# Antibody variants against a Natronomonas pyridoxamine 5'-phosphate oxidase family protein

The starting design is an antibody Fv set against a pyridoxamine 5'-phosphate oxidase family protein from Natronomonas. All structures and effects here come from prediction rather than measurement, and real binding may differ.

Target sequence: MHPKIRMSDEEREAFLERNKTLRVATNSSDGYPHNVPVGYHYRDGRVYFPSDERSKKTANIRHDDKVCCIVDEGTAGDDYETLSGVMIQGRATIYDEGEHETMTHDALMDEIFEGEVKDQERYERVDRVVIEVEPENVVAWDFSKVN

Starting design: VH: QVQLQESGAELVRPGASVKLSCKASGYTSTKYTDNWVKQRPGQGLEWIGNIRPRKDYINYNQKFKDKATLTVDKSSNTAYIQLSSPTSEDSAVYYCTREYQFDVYWGQGTTLTVSA VL: DIQLTQSPALMSASPGEKVTMTCSASSSVEINYWYQQKPRSSPKPWIYLYNYPQSGVPARFSGSGSGTSYSLTISSMEAEDAATYYCQQEYFYLWTFGGGTKLELK

Backbone model:
């Protein structure tokens, strides 16, 4: 990454805290990456996102805990100076409901969605997990810094 | 390792209520789903319904809603299917299954024969 | 309700041949399985979520596909692979089975 566009630690933390959507890539058994958007919460240097226990991303993580996450701002075709992002490579840990000492599923949903549940019947019927990502390699860029 | 042991073969008269059992061993989670599946001789698999004990949800295939009653006895870790008013159409092998985190365990099957 | 159509219903393969069978769904769901069943035996879980083999499944078996169409492939037929294969989908804990593909040794 070019040194001029590198975020400081403080800028990176602020960037991750103000955003709510992350794209998580997980490893499928056939070698193709699986990549989907999730709501997330960033706290104490770690990424948290809820998942259905019976989803493909959760199954992939049980198979191979290496994940790649990206959070970005800006849109292709916008002014280049509006483009910024953070990429996190790390290890994911799956916590069943109630297993994580300080991040419950309900607390995580409150942080991401302010407690709003769009499909109450589905929410009550499915088993849910909290996925915690411990960062190992972080790259953060901000193109507004080229000027 | 989960193991499912189903009750033995049954020969019943038409209309005589029958209850088949499926005892699970080797399982410690409460997040499982117990399913029942019917297979007539030389035919495919038909899903009858399931129970999710942790959520107190029972689902039935509409075809079997008035035929089958699914229950569980949590203390003995045993699932049951009761078939009301059996006819020759109910003669089949009945499988129980238990599913947790994409692991699906199958019992050996119980043959039910409904005869005159 | 989900309708599952397996193709072909019956097929033959000689030892060493590549075998592919398909499952077509009327609508897309995320959760699915393949089962292998031999005569007078219960179905055995074989593949889940399109492409995850169950424990003990030989490496010659693979699954692929997504959405409404997915397949089971045997890279090189062996005699012990002769069986009936069922696909299954799960939507909100409700199960639907395909009609089966019977694979015979030629």
């Amino acid at each position: 990454m070019h040194p001029k566009i590198r975020m400081s630690d403080e800028e990176r933390e602020a960037f991750l805290e103000r955003n709510k959507t992350l794209r998580v890539a997980t490893n499928s058994s056939d070698g193709y990456p699986h990549n989907v958007p999730v709501g997330y919460h960033y706290r104490d240097g770690r990424v948290y996102f809820p998942s259905d226990e019976r989803s493909k991303k959760t199954a992939n993580i049980r198979h191979d805990d290496k994940v790649c996450c990206i959070v970005d701002e800006g849109t292709a075709g916008d002014d280049y100076e509006t483009l910024s992002g953070v990429m996190i490579q790390g290890r994911a840990t799956i916590y069943d409901e109630g297993e994580h000492e300080t991040m419950t599923h309900d607390a995580l949903m409150d942080e991401i969605f302010e407690g709003e549940v769009k499909d109450q019947e589905r929410y009550e019927r499915v088993d849910r997990v909290v996925i915690e990502v411990e960062p190992e390699n972080v790259v953060a860029w901000d193109f507004s810094k080229v000027n | 390792q989960v193991q499912l042991q189903e009750s033995g073969a049954e020969l019943v008269r038409p209309g005589a209520s029958v209850k088949l059992s499926c005892k699970a061993s080797g399982y410690t989670s409460t997040k499982y789903t117990d399913n029942w599946v019917k297979q007539r001789p030389g035919q495919g698999l038909e899903w009858i319904g399931n129970i999710r004990p942790r959520k107190d949800y029972i689902n039935y295939n509409q075809k079997f809603k008035d035929k089958a009653t699914l229950t569980v006895d949590k203390s003995s870790n045993t699932a049951y299917i009761q078939l009301s008013s059996p006819t020759s159409e109910d003669s089949a092998v009945y499988y129980c299954t238990r599913e947790y985190q994409f692991d699906v365990y199958w019992g050996q099957g119980t043959t039910l024969t409904v005869s005159a | 309700d989900i309708q599952l159509t397996q193709s072909p219903a019956l097929m033959s393969a000689s030892p060493g041949e590549k075998v592919t069978m398909t499952c077509s769904a009327s609508s897309s769901v995320e959760i699915n399985y393949w089962y292998q069943q031999k005569p007078r035996s219960s179905p055995k879980p074989w593949i889940y979520l399109y492409n995850y083999p169950q424990s003990g499944v030989p490496a010659r078996f693979s699954g692929s596909g997504s959405g409404t169409s997915y397949s089971l492939t045997i890279s090189s037929m062996e005699a012990e692979d002769a069986a009936t294969y069922y696909c299954q989908q799960e939507y909100f804990y409700l199960w639907t089975f395909g009609g089966g593909t019977k694979l015979e040794l030629k």

Numbering is sequential along each chain. Binder residues are marked VH or VL, and unmarked residues belong to the target.

The target's Arg54 forms salt bridges with VH Glu99 and VL Glu90, while VH Phe102, VL Ile31 and VL Tyr93 pack against it. On one side, CDR-H2 and CDR-L3 meet the stretch from Arg122 to Asp127. On the other, CDR-L2 meets Ser29, Asp30 and the helix bearing Lys56, Asn60 and His63. Each variant is made from, and compared with, the baseline, meaning the best design so far.

## 1. VL F92L

Problem: What is VL F92L predicted to do to binding?

Solution: It strengthens predicted binding and joins the baseline. In CDR-L3, VL Phe92 packs against Arg122 and Arg125, whereas leucine keeps only Arg122. No new contact explains the gain, though a smaller, non-aromatic side chain may fit more easily beside this helix.

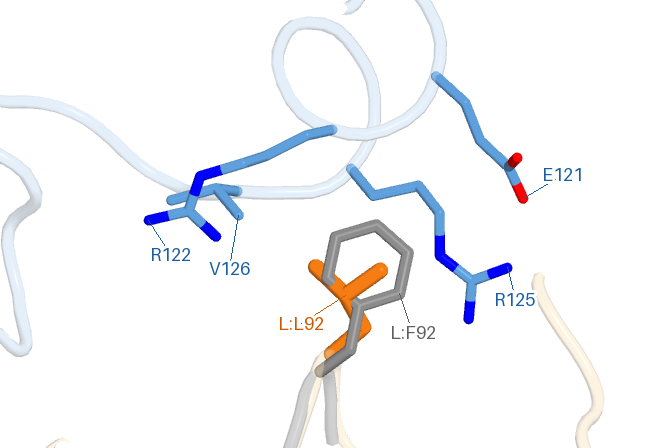
VL F92L near Arg122, Arg125 and Val126, with the old side chain gray, the new one orange and target residues blue. Only one of the repeated predictions is pictured each time, with dashes for its possible hydrogen bonds; the text goes by what most predictions agree on, which may be fewer bonds.

## 2. VH R54G/Y100H

Problem: Does VH R54G/Y100H reduce the predicted hold on the target?

Solution: No, the modelled hold becomes firmer, and both replacements are carried forward. Neither position, in CDR-H2 and CDR-H3 respectively, touches the target steadily in the baseline or the variant. VL Glu30 gains a salt bridge to Arg122, so the benefit may be indirect, and neither replacement can be credited alone.

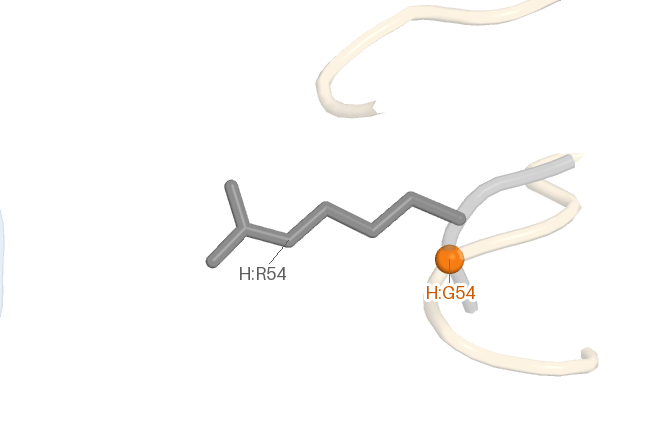
VH R54G, with no target residue close enough to be drawn.

## 3. VH Q101G

Problem: Is VH Q101G predicted to be a stronger binder, a weaker binder or no different?

Solution: No different, so the baseline stands. In CDR-H3, VH Gln101 rests against Glu53, while glycine only grazes Arg54. The glutamine apparently adds little, or its loss is offset by new contacts between VL Tyr93 and Arg125.

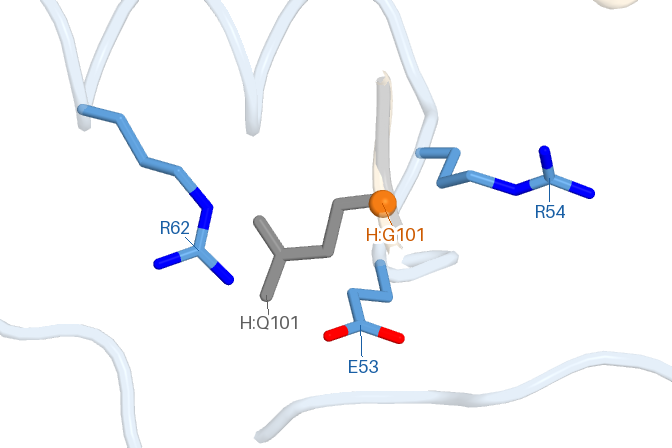
VH Q101G near Glu53, Arg54 and Arg62.

## 4. VL N51R

Problem: Is the VL N51R variant predicted to improve on the baseline?

Solution: No, it is a large step backward. In CDR-L2, VL Asn51 hydrogen-bonds to Ser28, Asp30 and Lys56, and through its backbone to Ser29. Arginine merely packs against Ser29 and Asp30, forming no salt bridge with that nearby acid. VH Lys31 also loses its salt bridges to Glu53 and Asp96. The site seems to need a short side chain with well-placed polar groups.

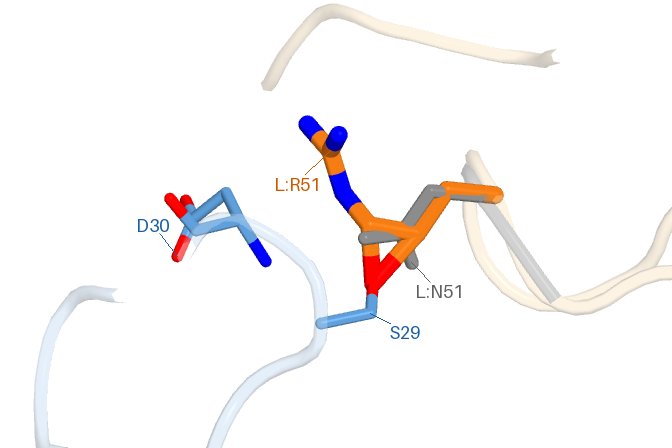
VL N51R near Ser29 and Asp30, with the old binder laid onto the new pose.

## 5. VH Q101R/VL N32T

Problem: Does VH Q101R/VL N32T compromise predicted recognition of the target?

Solution: No, predicted recognition improves, and both replacements enter the baseline. VH Arg101 keeps the packing on Glu53 and adds salt bridges to Glu53 and Asp96, although it lies against the like-charged Arg62 and VH Lys31 loses its bridge to Asp96. VL position 32, in CDR-L1, makes no steady contact either way. The new charge pairing is a plausible cause, but this variant does not isolate it.

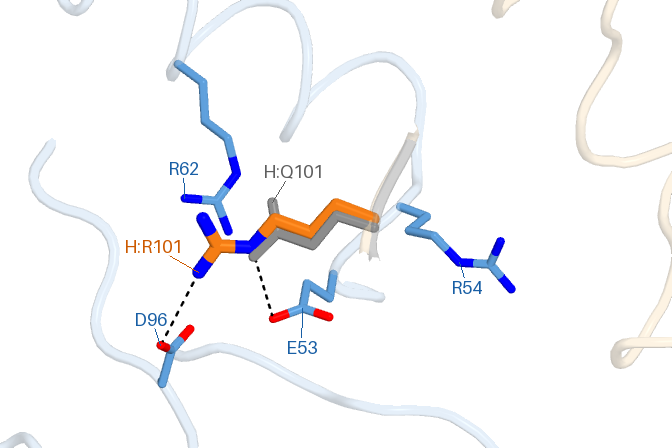
VH Q101R near Glu53, Arg54, Arg62 and Asp96.

## 6. VL Y33F/N51F

Problem: Is VL Y33F/N51F an improvement over the baseline for predicted binding?

Solution: No, it is a step backward. VL Tyr33 in CDR-L1 only brushes Arg54, and phenylalanine there has no steady contact. VL Phe51 packs against Ser28 and Asp30 but cannot make the asparagine's side-chain hydrogen bonds. That loss echoes variant 4, though the missing tyrosine hydroxyl may also matter.

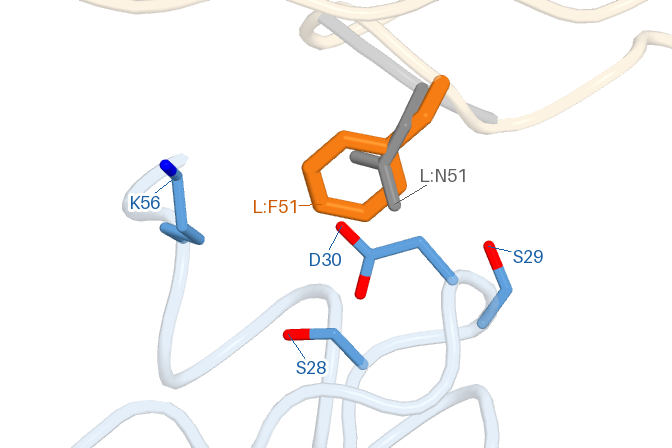
VL N51F near Ser28, Ser29, Asp30 and Lys56.

## 7. VH Y57I

Problem: What does VH Y57I do to modelled binding?

Solution: Nothing notable; predicted binding holds steady and the tyrosine stays. Both side chains pack against Arg125 from CDR-H2, suggesting that this contact needs nonpolar surface more than an aromatic ring.

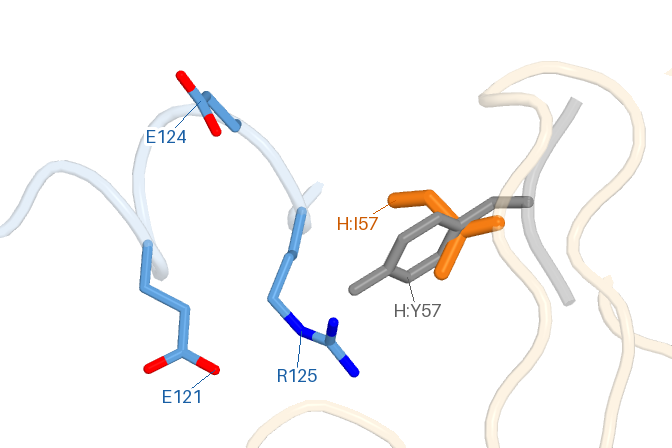
VH Y57I near Glu121, Glu124 and Arg125.

## 8. VH R101F

Problem: Is VH R101F expected to loosen the binder's hold?

Solution: Yes, the predicted hold is reduced. Phenylalanine still packs against Glu53 and Arg62, and gains a backbone hydrogen bond to Arg54, but the salt bridges to Glu53 and Asp96 disappear. VH Lys31 regains Asp96, apparently without making up the difference. Since glutamine and glycine perform alike here, arginine's advantage probably lies in charge more than bulk.

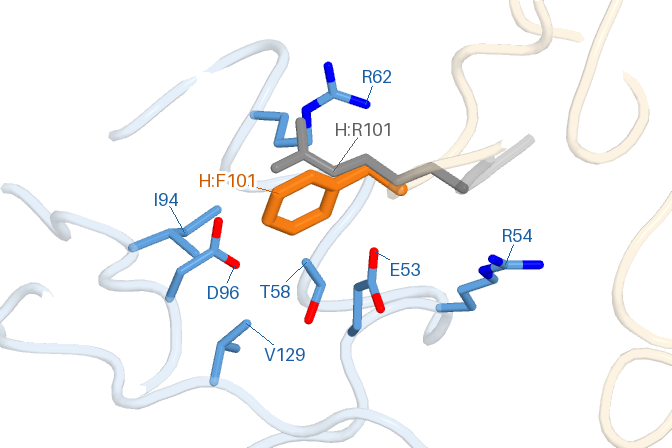
VH R101F near Glu53, Arg54, Arg62 and Asp96.

## 9. VL L49I

Problem: Where does VL L49I fall in predicted binding: stronger, weaker or unchanged?

Solution: Weaker. In CDR-L2, VL Leu49 packs against Lys56 and hydrogen-bonds to it through the backbone. Isoleucine keeps only the packing, and VL Glu30 trades its Arg122 salt bridge for a hydrogen bond to the Lys56 backbone. Branching closer to the main chain may disturb how the loop sits.

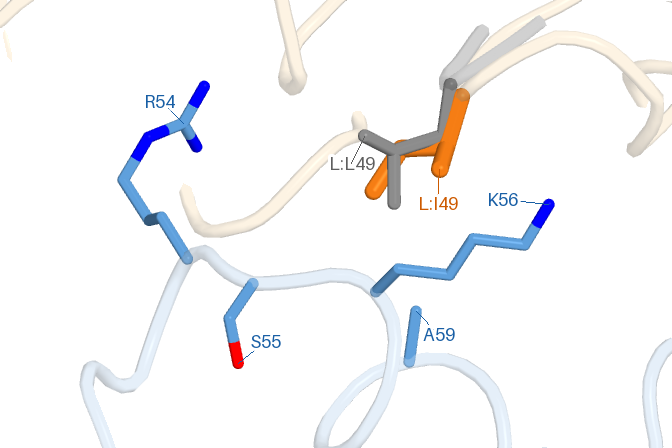
VL L49I near Arg54, Ser55, Lys56 and Ala59.

## 10. VL L49K/L92Y

Problem: Do the predictions place VL L49K/L92Y ahead of the baseline?

Solution: No, it falls behind, and the pose shifts. VL Lys49 leaves Lys56 for Ser29, Ala59, Asn60 and His63. VL Tyr92 gives up the leucine's packing on Arg122 and backbone hydrogen bond to Arg125, reaching Asp52, Arg54 and Val126 instead. VH Arg101 loses its bridge to Glu53. The new contacts seem not to repay the old, and either replacement could be responsible.

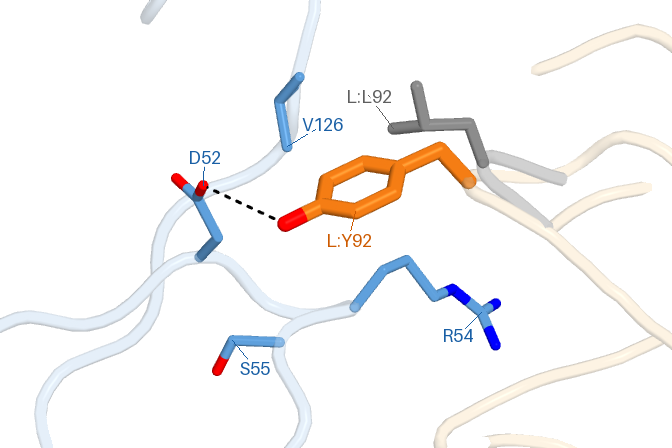
VL L92Y near Asp52, Arg54, Ser55 and Val126, with the old binder laid onto the new pose.

## 11. VH F102D/VL Y93Q

Problem: Does VH F102D/VL Y93Q impair modelled recognition?

Solution: Yes, predicted recognition is badly compromised. VH Phe102 in CDR-H3 and VL Tyr93 in CDR-L3 both pack against Arg54, and neither replacement does. VH Asp102 forms a salt bridge with Arg62, while VL Gln93 keeps Arg125 but loses Val126 and the hydrogen bond to the Asp127 backbone. Aromatic rings suit arginine's flat, charged end, so uncovering Arg54 is a likely cause, though the two effects cannot be separated.

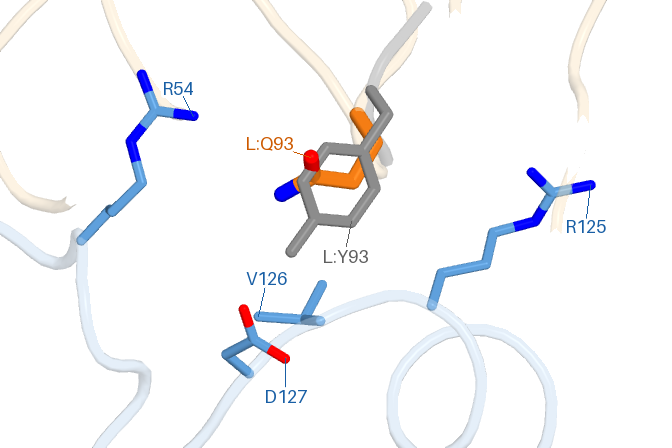
VL Y93Q near Arg54, Arg125, Val126 and Asp127.

## 12. VH N59Y/VL Y52L

Problem: Does VH N59Y/VL Y52L better the baseline in predicted binding?

Solution: No, it is a setback. In CDR-H2, VH Asn59 hydrogen-bonds to Arg125, where tyrosine only packs. In CDR-L2, VL Tyr52 packs against Ser29 and His63 and hydrogen-bonds to Asn60, whereas leucine just skims Ser28, Ser29 and Asn60. Each replacement removes a polar contact, so both may contribute.

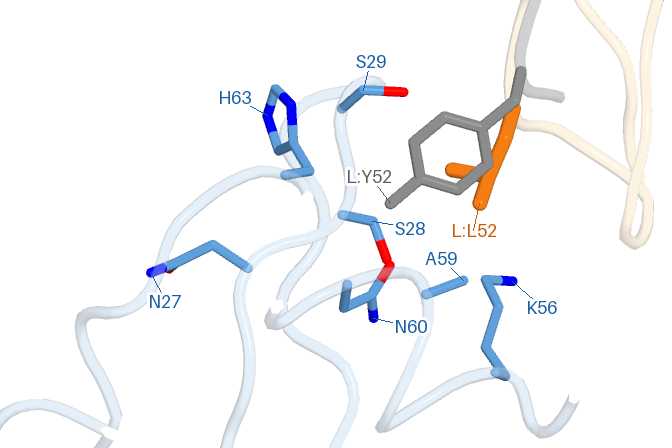
VL Y52L near Ser28, Ser29, Asn60 and His63.

## 13. VL Y52L/L92W

Problem: What effect is VL Y52L/L92W expected to have on binding?

Solution: It greatly weakens predicted binding. VL Leu52 retains Ser29 and His63 this time but again lacks the bond to Asn60. VL Trp92 spreads over Asp52, Arg54, Arg122 and Val126 and loses the backbone bond to Arg125. The salt bridges from VH Arg101 to Glu53 and VL Glu30 to Arg122 also go. The bulky ring may displace its neighbours, but it is not tested alone.

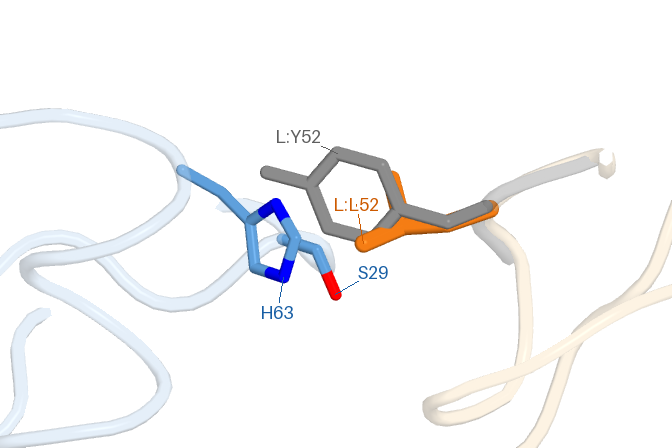
VL Y52L near Ser29 and His63, with the old binder laid onto the new pose.

## 14. VL L92I

Problem: Does VL L92I lessen the modelled grip on the target?

Solution: No, the predicted grip is essentially unaffected, and leucine stays. Isoleucine keeps Arg122 and replaces the backbone hydrogen bond to Arg125 with packing. A medium-sized aliphatic side chain seems sufficient here, whichever way it branches.

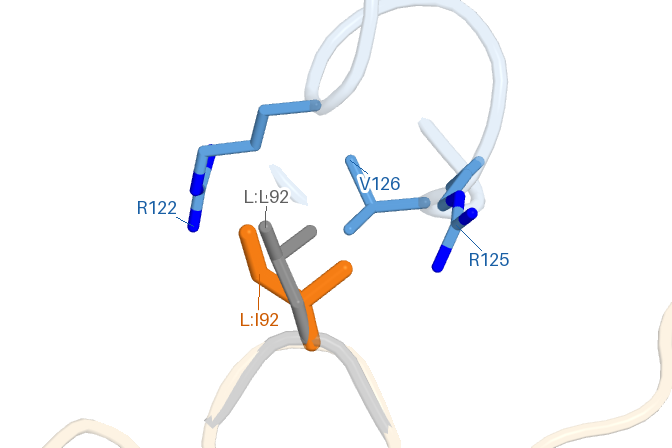
VL L92I near Arg122, Arg125 and Val126.

## 15. VH K55W

Problem: Should VH K55W be classed as stronger, weaker or unchanged in predicted binding?

Solution: Unchanged, so it is not adopted. In CDR-H2, VH Lys55 sits near the like-charged Arg128. Tryptophan removes that pairing but makes only glancing contact with Arg125, and VL Tyr93 loses its packing on Arg54. The repulsion may be minor, or its relief may be cancelled out.

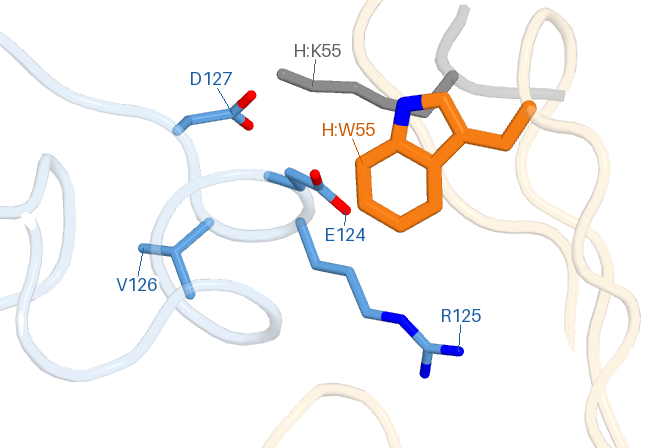
VH K55W near Glu124, Arg125, Val126 and Asp127.

## 16. VH P53T/VL I31P

Problem: Is VH P53T/VL I31P predicted to outperform the baseline?

Solution: No, it does worse. VH position 53, in CDR-H2, has no steady contact before or after. In CDR-L1, VL Ile31 packs against Arg54, which proline scarcely reaches, and neighbouring VL Glu30 loses its bridge to Arg122. Those losses may explain the result, but removing or adding a proline could reshape either loop.

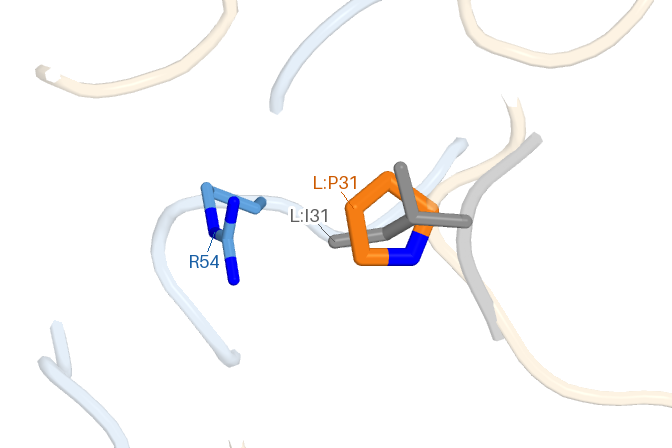
VL I31P near Arg54.

## What this target wants from a binder

The best design is variant 5, carrying VH R54G/Y100H/Q101R and VL N32T/F92L. Its predicted binding is far better than that of the starting design, and its modelled interface is moderately confident.

Final design: VH: QVQLQESGAELVRPGASVKLSCKASGYTSTKYTDNWVKQRPGQGLEWIGNIRPGKDYINYNQKFKDKATLTVDKSSNTAYIQLSSPTSEDSAVYYCTREHRFDVYWGQGTTLTVSA VL: DIQLTQSPALMSASPGEKVTMTCSASSSVEITYWYQQKPRSSPKPWIYLYNYPQSGVPARFSGSGSGTSYSLTISSMEAEDAATYYCQQEYLYLWTFGGGTKLELK

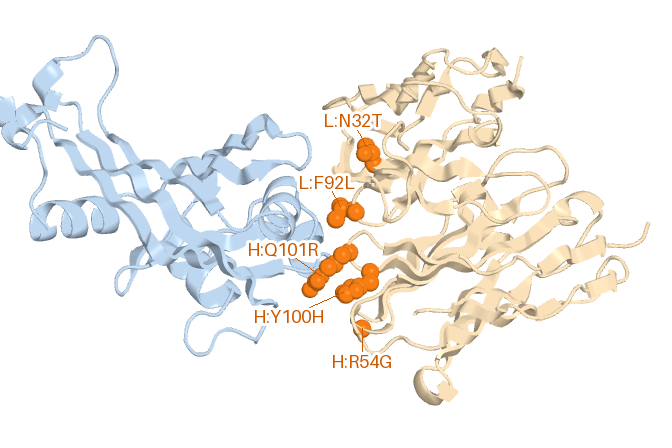
The final complex, with the target pale blue, the binder pale orange and side chains that differ from the start as orange spheres.

The predictions favor surrounding Arg54 with acids, VH Glu99 and VL Glu90, and with packing from VH Phe102, VL Tyr93 and VL Ile31, although none is tested alone. They favor arginine at VH 101 to pair with Glu53 and Asp96. In CDR-L2, they favor VL Leu49 against Lys56, the compact, polar VL Asn51 by Ser28 and Asp30, and probably VL Tyr52 for its bond to Asn60.

Around Arg122 and Arg125, leucine or isoleucine suits VL 92, while VL Glu30, VH Arg52 and VH Asn59 supply polar contacts. VH 57 accepts tyrosine or isoleucine, and VH 55 lysine or tryptophan.

The predictions disfavor bulky residues at VL 51, isoleucine at VL 49, phenylalanine in place of VH Arg101 and, less certainly, aromatic rings at VL 92. Avoid stripping the packing from Arg54, and do not assume that touching more target residues makes up for lost hydrogen bonds or salt bridges.